The surface this nanobody covers is largely helical, with aromatic side chains set among polar and positively charged ones. It belongs to an HxlR family transcriptional regulator from Chitinophaga.

Target sequence: MKKLQSTNQENRQKIIASCPISYTLSLIEGRWKPMILHQLFSGVSRYSELKKVITIITERMLTAELKELELRGLIHRTAYEEVQLKVEYKLTDRGESLRTVFNQLWQWGKADRTALLTEKVAEAN

Starting nanobody: QVQLVESGGGLVQVGGSLRLSCVVSGSGAAFGDLGWYRQAPGKRREMVADIGSFGNIKYAGSVKGRFTISRDNAKKTSYLQMNNVKPEDTGVYYCRLDSFEDYWGQGTQVTVSS

Predicted complex (target, then binder):
């Protein structure tokens, strides 16, 4: 067990403790978590539907990401029925409170990238 | 490339019902705002209904209580359920995806006959 990994974890915790933005990002960042949370905000709740929407995610990765989000208290897993297992994920109250944050991220990202795409078209002409 | 294909238009009697579908090919359908607009001959295209990627829904006053918009993100599809249709609902109905760019379908004709 190397001290380098332990030191990196301690440094990460110090950054999260000192910066509210870094704290927020530590809960929701990564390749898949933003897309998964966005779909839950959109009303998708079934595991199978999440997999269909995020086509390129593997089932192994989707399961791991959902477990992490649940561990962080952002979502809650409910399993139904004995004959055919139906698994749903719903935002907790804490997870739901992030909706405004995600909406603002979406609006900013749309506006910024749209401006860049318009600039590239003008340069090509 | 993003393409929007409307279906379900046609002739419907006053007071009847019709369901429009819009299938979106390409990326962004599940992460953008989806909407329905309509245009009568000689008039401007007007918003009918909008369903946001965060679940918010908006209707034009003229269709509120009669039309219902919904989406199925796994199928990349938007639906417009038109109930109790009126002659003023006649027009070409266009599907819209609002994301990084503004995408429109080719339109589907709805004609309400008495």
């Amino acid at each position: 067990m190397k001290k380098l990994q332990s030191t990196n974890q301690e440094n990460r915790q110090k950054i999260i403790a000192s910066c509210p933005i870094s704290y927020t990002l530590s809960l929701i960042e990564g390749r898949w978590k933003p897309m998964i949370l966005h779909q839950l905000f959109s009303g998708v709740s079934r595991y199978s539907e999440l997999k269909k929407v995020i086509t390129i995610i593997t089932e192994r990765m989707l399961t791991a990401e959902l477990k992490e989000l649940e561990l962080r208290g952002l979502i809650h897993r409910t399993a139904y029925e004995e004959v055919q297992l139906k698994v749903e994920y719903k935002l907790t109250d804490r997870g739901e409170s992030l909706r405004t944050v995600f909406n603002q991220l979406w609006q900013w990202g749309k506006a910024d990238r749209t401006a860049l795409l318009t600039e590239k078209v003008a340069e090509a002409n | 490339q993003v393409q929007l294909v409307e279906s379900g238009g046609g002739l419907v009697q006053v007071g009847g019902s019709l369901r429009l579908s819009c299938v979106v090919s390409g990326s962004g359908a599940a992460f953008g705002d989806l909407g329905w607009y309509r245009q009568a001959p000689g008039k401007r295209r007007e918003m009918v209904a909008d369903i946001g990627s965060f679940g918010n829904i908006k209707y034009a006053g003229s269709v509120k209580g009669r039309f219902t918009i919904s989406r199925d993100n796994a199928k990349k599809t938007s639906y417009l359920q038109m109930n109790n249709v009126k002659p003023e609902d006649t027009g070409v109905y266009y599907c819209r995806l609002d994301s990084f760019e503004d995408y429109w379908g080719q339109g589907t004709q709805v004609t309400v006959s008495s």

Both chains are numbered sequentially, without an antibody numbering scheme. All structures and outcomes are computed rather than measured, with changes in binding judged by the score a structure prediction model gives each interface.

At the start, the binder's Phe31 in CDR1 rests against target Met35, His38, Gln39 and Val53. Phe54 in CDR2 lies among target His38, Phe41, Phe102, Asn103 and Trp106, while Asp98 in CDR3 forms a salt bridge with target Lys110. This design is the first lead, and each variant is built on the current lead and compared with it. Mutations always refer to the binder.

## Variant 1: position 31

Phe31Ala is far inferior by the score. The model cannot place the binder with confidence once the ring that covered target Met35, His38, Gln39 and Val53 is gone. A methyl group probably fills too little of that space.

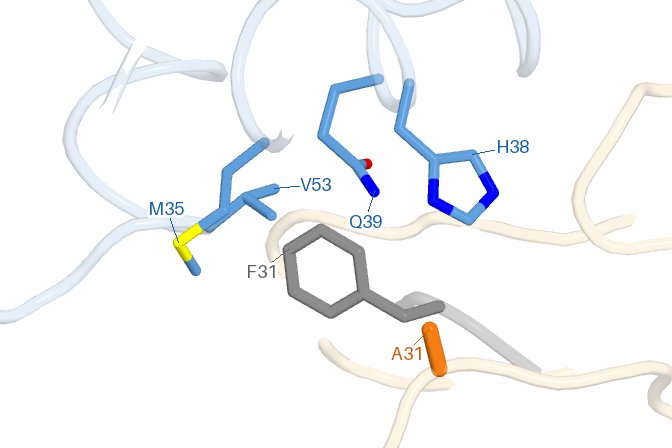
Phe31Ala overlaid on the earlier pose near target Met35, His38, Gln39 and Val53, with the old side chain gray, the new one orange and target residues blue. Each close-up shows one of several predicted models, with close polar atoms joined by dashes; the discussion ignores those that don't recur across predictions.

## Variant 2: positions 53 and 99

Ser53Asn with Ser99Pro scores as far inferior, and no reliable pose emerges. In CDR2, Ser53 hydrogen-bonded to target His38; in CDR3, Ser99 only grazed target Trp106 and Lys110. A larger amide could crowd the histidine, or proline could distort its loop.

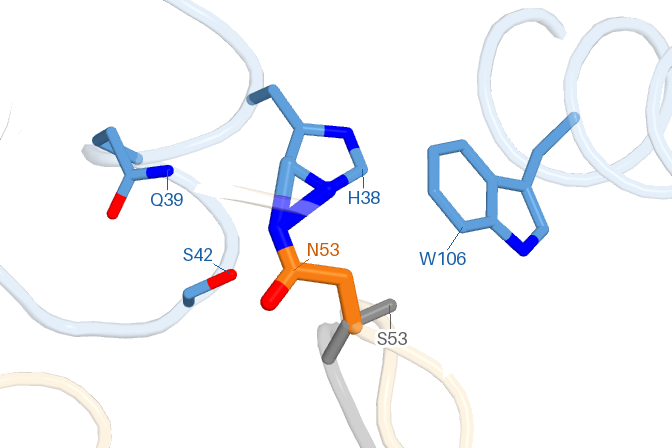
Ser53Asn with target His38, Gln39, Ser42 and Trp106.

## Variant 3: positions 33 and 53

Combining Asp33Glu and Ser53Arg gives a far inferior score, with the binder's placement uncertain. Asp33 in CDR1 had only brushed target Trp106. Arginine may be too bulky for the serine's place against target His38, although the longer acid could also be responsible.

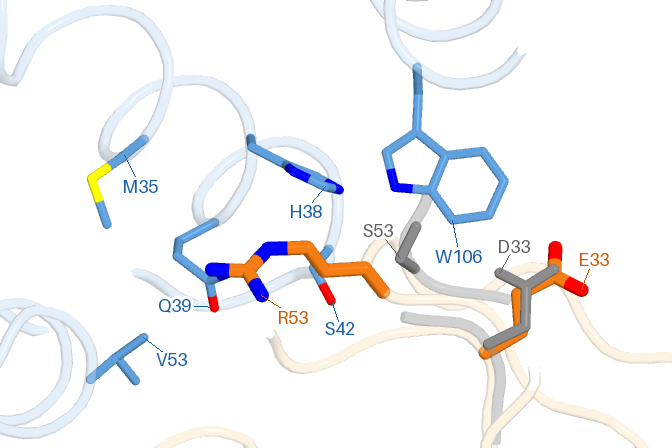
Ser53Arg and Asp33Glu overlaid on the earlier pose near target His38, Ser42 and Trp106.

## Variant 4: positions 53 and 54

Ser53Ala with Phe54Tyr is superior by the score and becomes the current lead. Ala53 gives up the serine's hydrogen bonds to target His38 and Ser42. Tyr54 keeps the phenylalanine's packing, adds packing against target Arg99 in place of a backbone hydrogen bond, and itself hydrogen-bonds to His38. A ring with a hydroxyl plausibly suits this partly polar site, but neither mutation can be credited alone.

The pose also shifts. The binder's Phe31 leaves target Met35 for Phe41, and its backbone now bonds to His38 and Gln39 instead of Trp106.

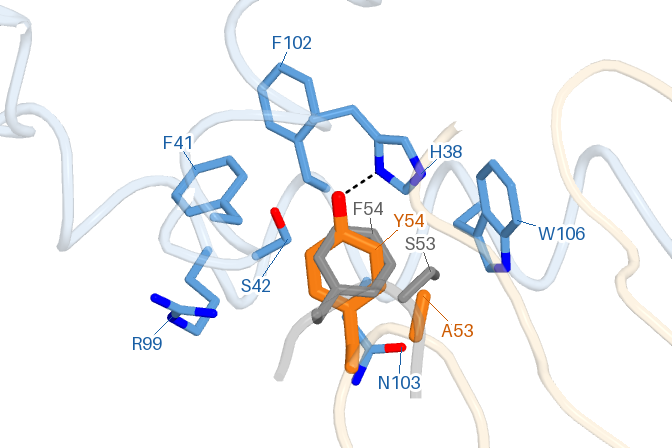
Phe54Tyr and Ser53Ala among target His38, Phe41, Arg99, Phe102 and Trp106.

## Variant 5: positions 28 and 56

The score rates Gly28Asn with Asn56Gln far inferior. Gly28 in CDR1 made a backbone-to-backbone hydrogen bond with target Lys52, whereas Asn28 has no stable partner. Position 56 in CDR2 stays peripheral, only skimming target Asn103. The binder moves, and its Phe31 loses contacts with target Gln39 and Phe41.

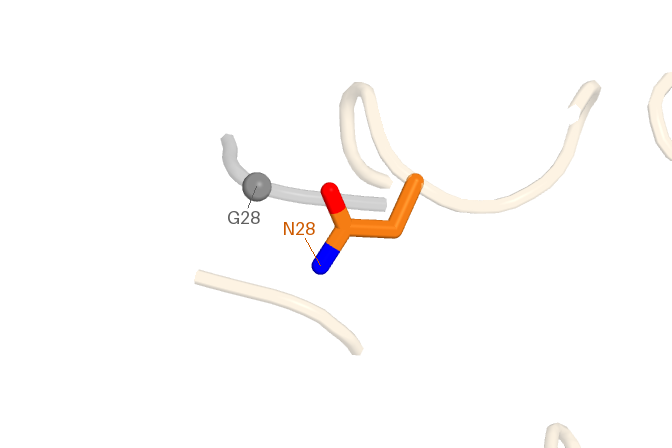
Gly28Asn with the old binder overlaid on the new pose, and no target residue near enough to draw.

## Variant 6: position 28

On its own, Gly28Tyr is far inferior by the score. The backbone bond to target Lys52 disappears, and the ring makes only glancing contact with target Val53 and Thr55. The pose shifts, and the binder's Phe31 again loses the same contacts. Glycine may allow a loop shape that larger residues disfavor.

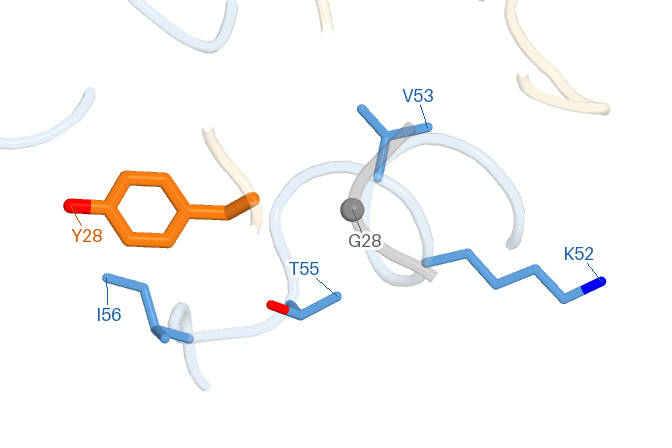
Gly28Tyr with target Lys52, Val53, Thr55 and Ile56.

## Variant 7: position 33

Asp33Trp yields a far inferior score and no dependable pose. In the current lead, Asp33 hydrogen-bonds to target Trp106, forms a salt bridge with Lys110 and packs against both. A bulky, neutral indole cannot supply the charge and may not fit.

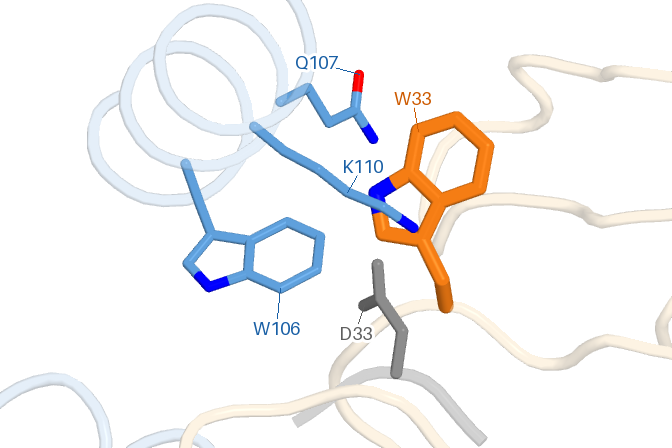
Asp33Trp with target Trp106, Gln107 and Lys110.

## Variant 8: position 31

With Phe31Leu, the score is far inferior. Phenylalanine packed against target His38, Gln39, Phe41 and Ser42; leucine retains only the Ser42 packing and a backbone bond to His38. Hydrophobicity alone seems insufficient without the broad, flat ring.

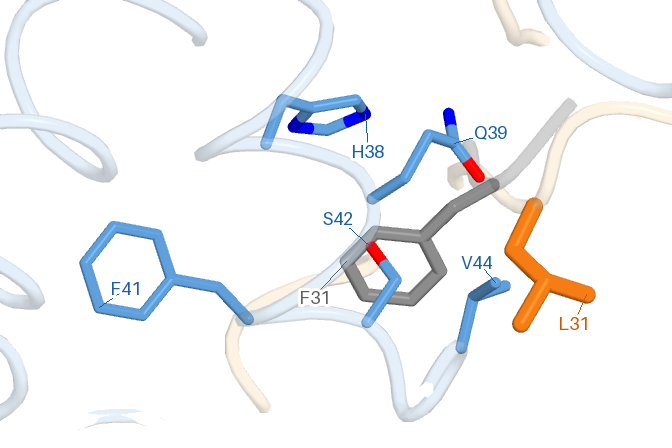
Phe31Leu with target His38, Gln39, Phe41 and Ser42.

## Variant 9: positions 30 and 54

Ala30Gly together with Tyr54Phe proves far inferior by the score, leaving the pose unresolved. Ala30 lay lightly against target Gln39 and Val53, and glycine may loosen CDR1. Position 54 loses the hydroxyl available to bond with target His38. Since the starting design docked with phenylalanine here, that loss may not be the whole explanation.

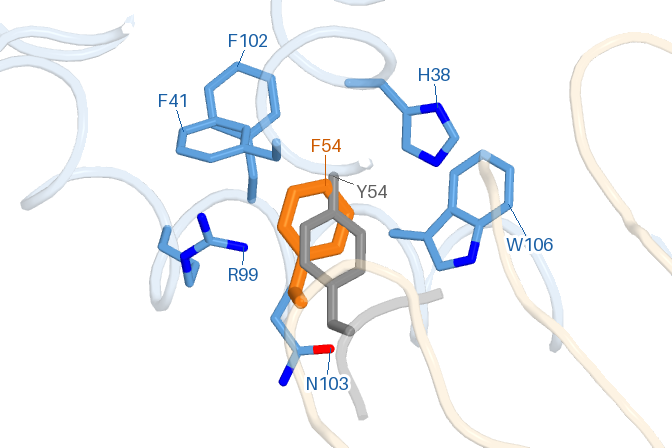
Tyr54Phe among target His38, Phe41, Phe102 and Trp106.

## Variant 10: position 56

Asn56Gln alone earns a superior score and joins Ala53 and Tyr54 in the current lead. Asparagine scarcely reached target Asn103 and Gln107, while glutamine hydrogen-bonds to both. One extra methylene apparently brings the amide within range. This also points to Gly28Asn as the likely liability in variant 5.

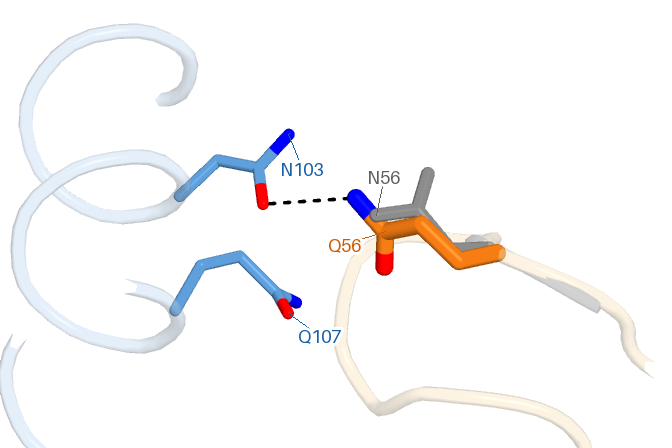
Asn56Gln with target Asn103 and Gln107.

## Variant 11: positions 27 and 54

Ser27Met with Tyr54Asp is far inferior by the score, and the model settles on no clear pose. Ser27 in CDR1 was marginal, just meeting target Lys52. The likelier cause is exchanging the tyrosine for a short acid among target Phe41, Phe102 and Trp106, though the mutations are not separated.

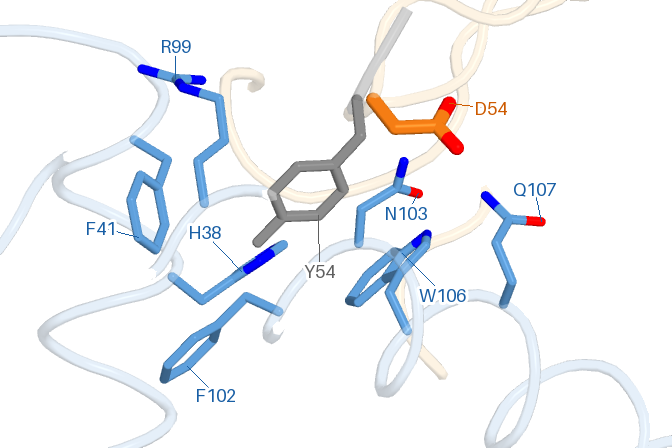
Tyr54Asp overlaid on the earlier pose near target His38, Phe41, Phe102 and Trp106.

## Variant 12: positions 31 and 33

A far inferior score follows Phe31Asn with Asp33Trp, and the complex cannot be modelled reliably. The pair removes both the ring against target His38 and Phe41 and an acid paired with target Lys110. Asp33Trp already scored badly alone, so the asparagine's share is unknown.

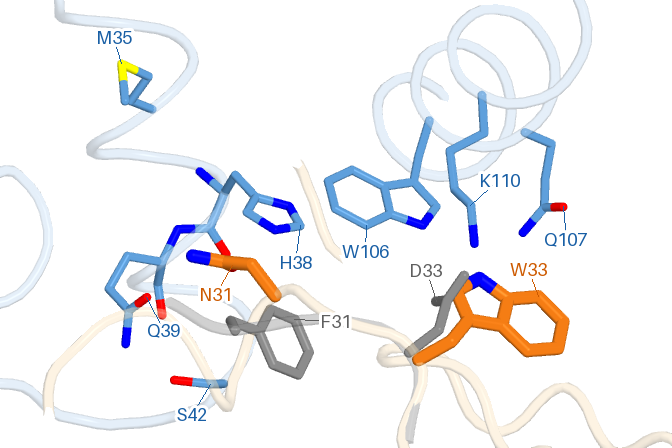
Phe31Asn and Asp33Trp overlaid on the earlier pose near target His38, Gln39, Trp106 and Lys110.

## Variant 13: positions 31 and 98

Phe31Leu paired with Asp98Ala scores as far inferior. Leucine alone still allowed a pose in the earlier lead, but here none is convincing. Losing the salt bridge from Asp98 to target Lys110 may compound the reduced packing at position 31.

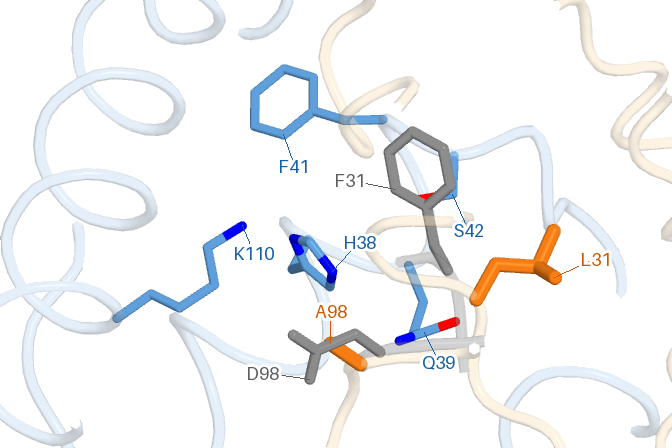
Phe31Leu and Asp98Ala with target His38, Phe41 and Lys110.

## Variant 14: positions 31 and 98

By the score, Phe31Gln with Asp98Arg is far inferior, again without a trustworthy pose. A flexible amide replaces the ring at target His38 and Phe41, and a positive charge replaces the acid facing target Lys110. Lost packing and charge repulsion are both plausible causes.

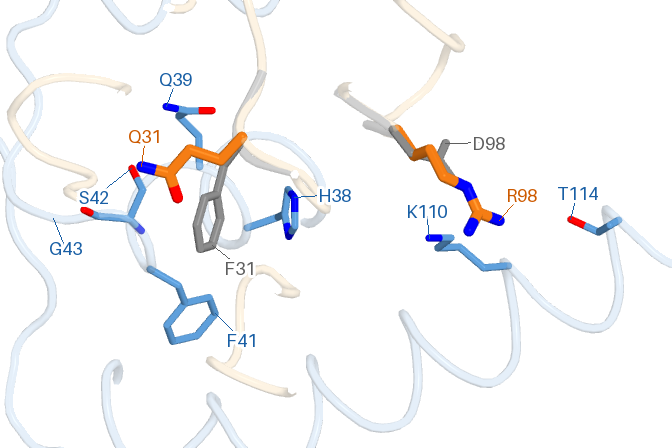
Phe31Gln and Asp98Arg overlaid on the earlier pose near target His38, Phe41 and Lys110.

## Variant 15: position 98

Asp98Gln is inferior by the score. Glutamine still reaches target Lys110, but with a neutral hydrogen bond in place of the salt bridge, suggesting that the charge matters. Elsewhere, the binder's Phe31 loses its packing on target Gln39, and its Phe100 loses that on target His38.

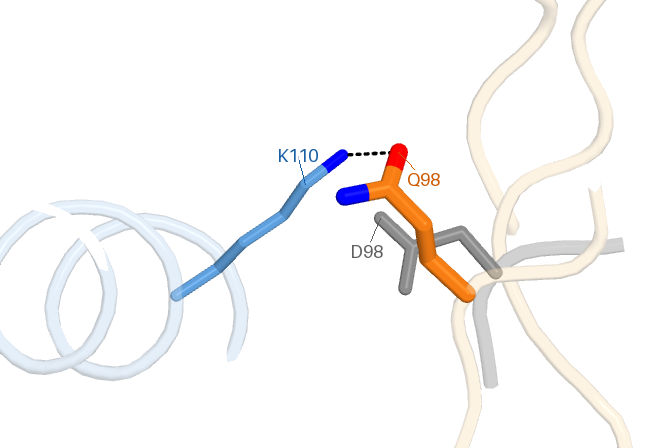
Asp98Gln with target Lys110.

## Variant 16: positions 54 and 98

Tyr54Arg with Asp98Glu comes out far inferior in score, with no well-defined docking. Arginine puts a positive charge where tyrosine packed against target Arg99 and the aromatic cluster. Glutamate keeps the charge that paired with target Lys110, so the arginine is the stronger suspect, though neither is tested alone.

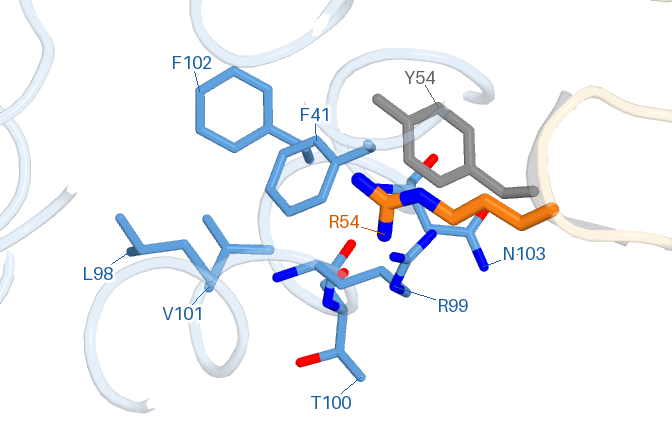
Tyr54Arg overlaid on the earlier pose near target Phe41, Arg99, Phe102 and Asn103.

## Variant 17: position 33

The score for Asp33Leu is far inferior, and no firm pose is found. Leucine resembles aspartate in shape but can neither hydrogen-bond to target Trp106 nor pair with Lys110. Taken with the tryptophan result, this suggests that the position needs its polar, charged group.

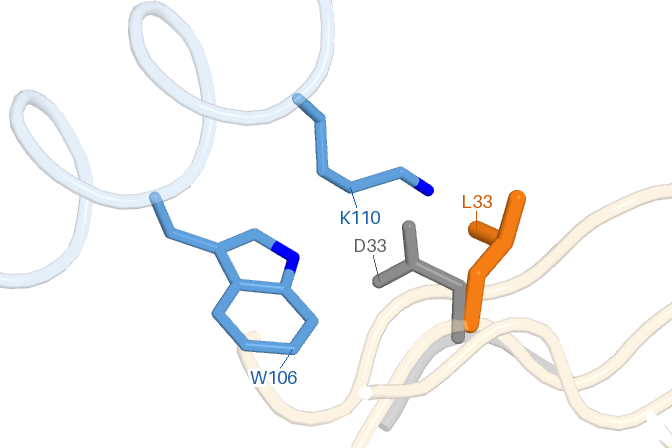
Asp33Leu overlaid on the earlier pose near target Trp106 and Lys110.

## Variant 18: positions 27 and 98

Ser27Val with Asp98Ser is far inferior by the score. Val27 loses the serine's faint contact with target Lys52, Ser98 trades the salt bridge with target Lys110 for a hydrogen bond, and the binder's Phe31 stops packing on target Phe41. The missing charge probably contributes, but these contacts do not clearly explain why the drop exceeds that of Asp98Gln.

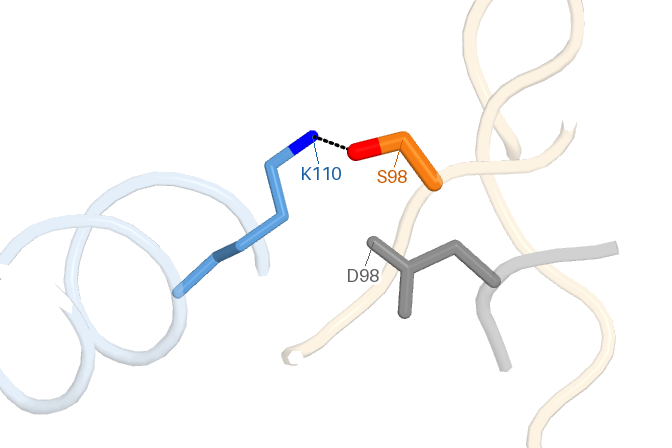
Asp98Ser with target Lys110.

## Variant 19: position 31

Phe31Asp scores as far inferior and leaves the binder without a credible placement. A small carboxylate is unlikely to replace the ring's packing on target His38, Gln39, Phe41 and Ser42, and would be costly to bury.

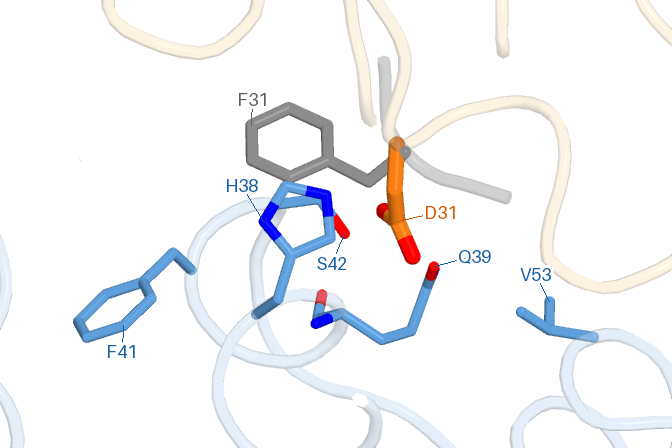
Phe31Asp overlaid on the earlier pose near target His38, Gln39, Phe41 and Ser42.

## The resulting design

The best design is variant 10, carrying Ser53Ala, Phe54Tyr and Asn56Gln. It is far superior to the start by the score, and its interface is predicted with confidence.

Final nanobody: QVQLVESGGGLVQVGGSLRLSCVVSGSGAAFGDLGWYRQAPGKRREMVADIGAYGQIKYAGSVKGRFTISRDNAKKTSYLQMNNVKPEDTGVYYCRLDSFEDYWGQGTQVTVSS

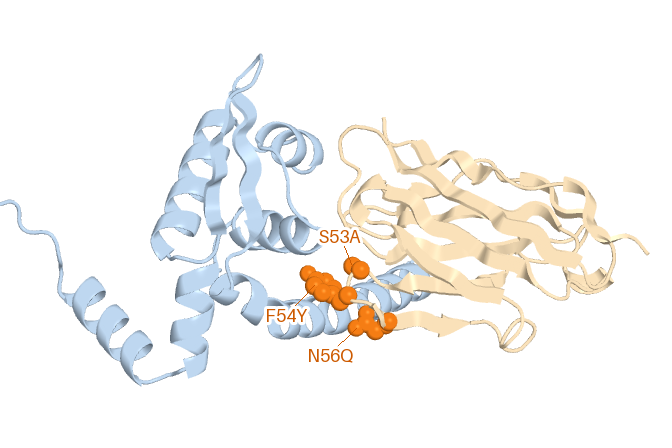
The whole final complex, with the target pale blue, the binder pale orange and side chains that differ from the start as orange spheres.

The predictions favor two aromatic anchors on the binder: Phe31 against target His38, Gln39, Phe41 and Ser42, and Tyr54 among target Phe41, Phe102 and Trp106, hydrogen-bonded to His38. Tyrosine's gain is seen only alongside a small Ala53. The binder's Phe100 adds packing on target Met35, His38 and Val53, though it is never varied.

Around these rings, the predictions favor matched polar groups. Binder Asp33 and Asp98 both pair with target Lys110, Asp33 also bonds to Trp106, and binder Gln56 is long enough to reach target Asn103 and Gln107.

They argue against smaller or nonaromatic residues at binder position 31, hydrophobic replacements for Asp33, neutralizing Asp98 and adding a large side chain at Gly28. Charged residues at 54 and larger ones at 53 also look unfavorable, although that evidence comes only from paired mutations.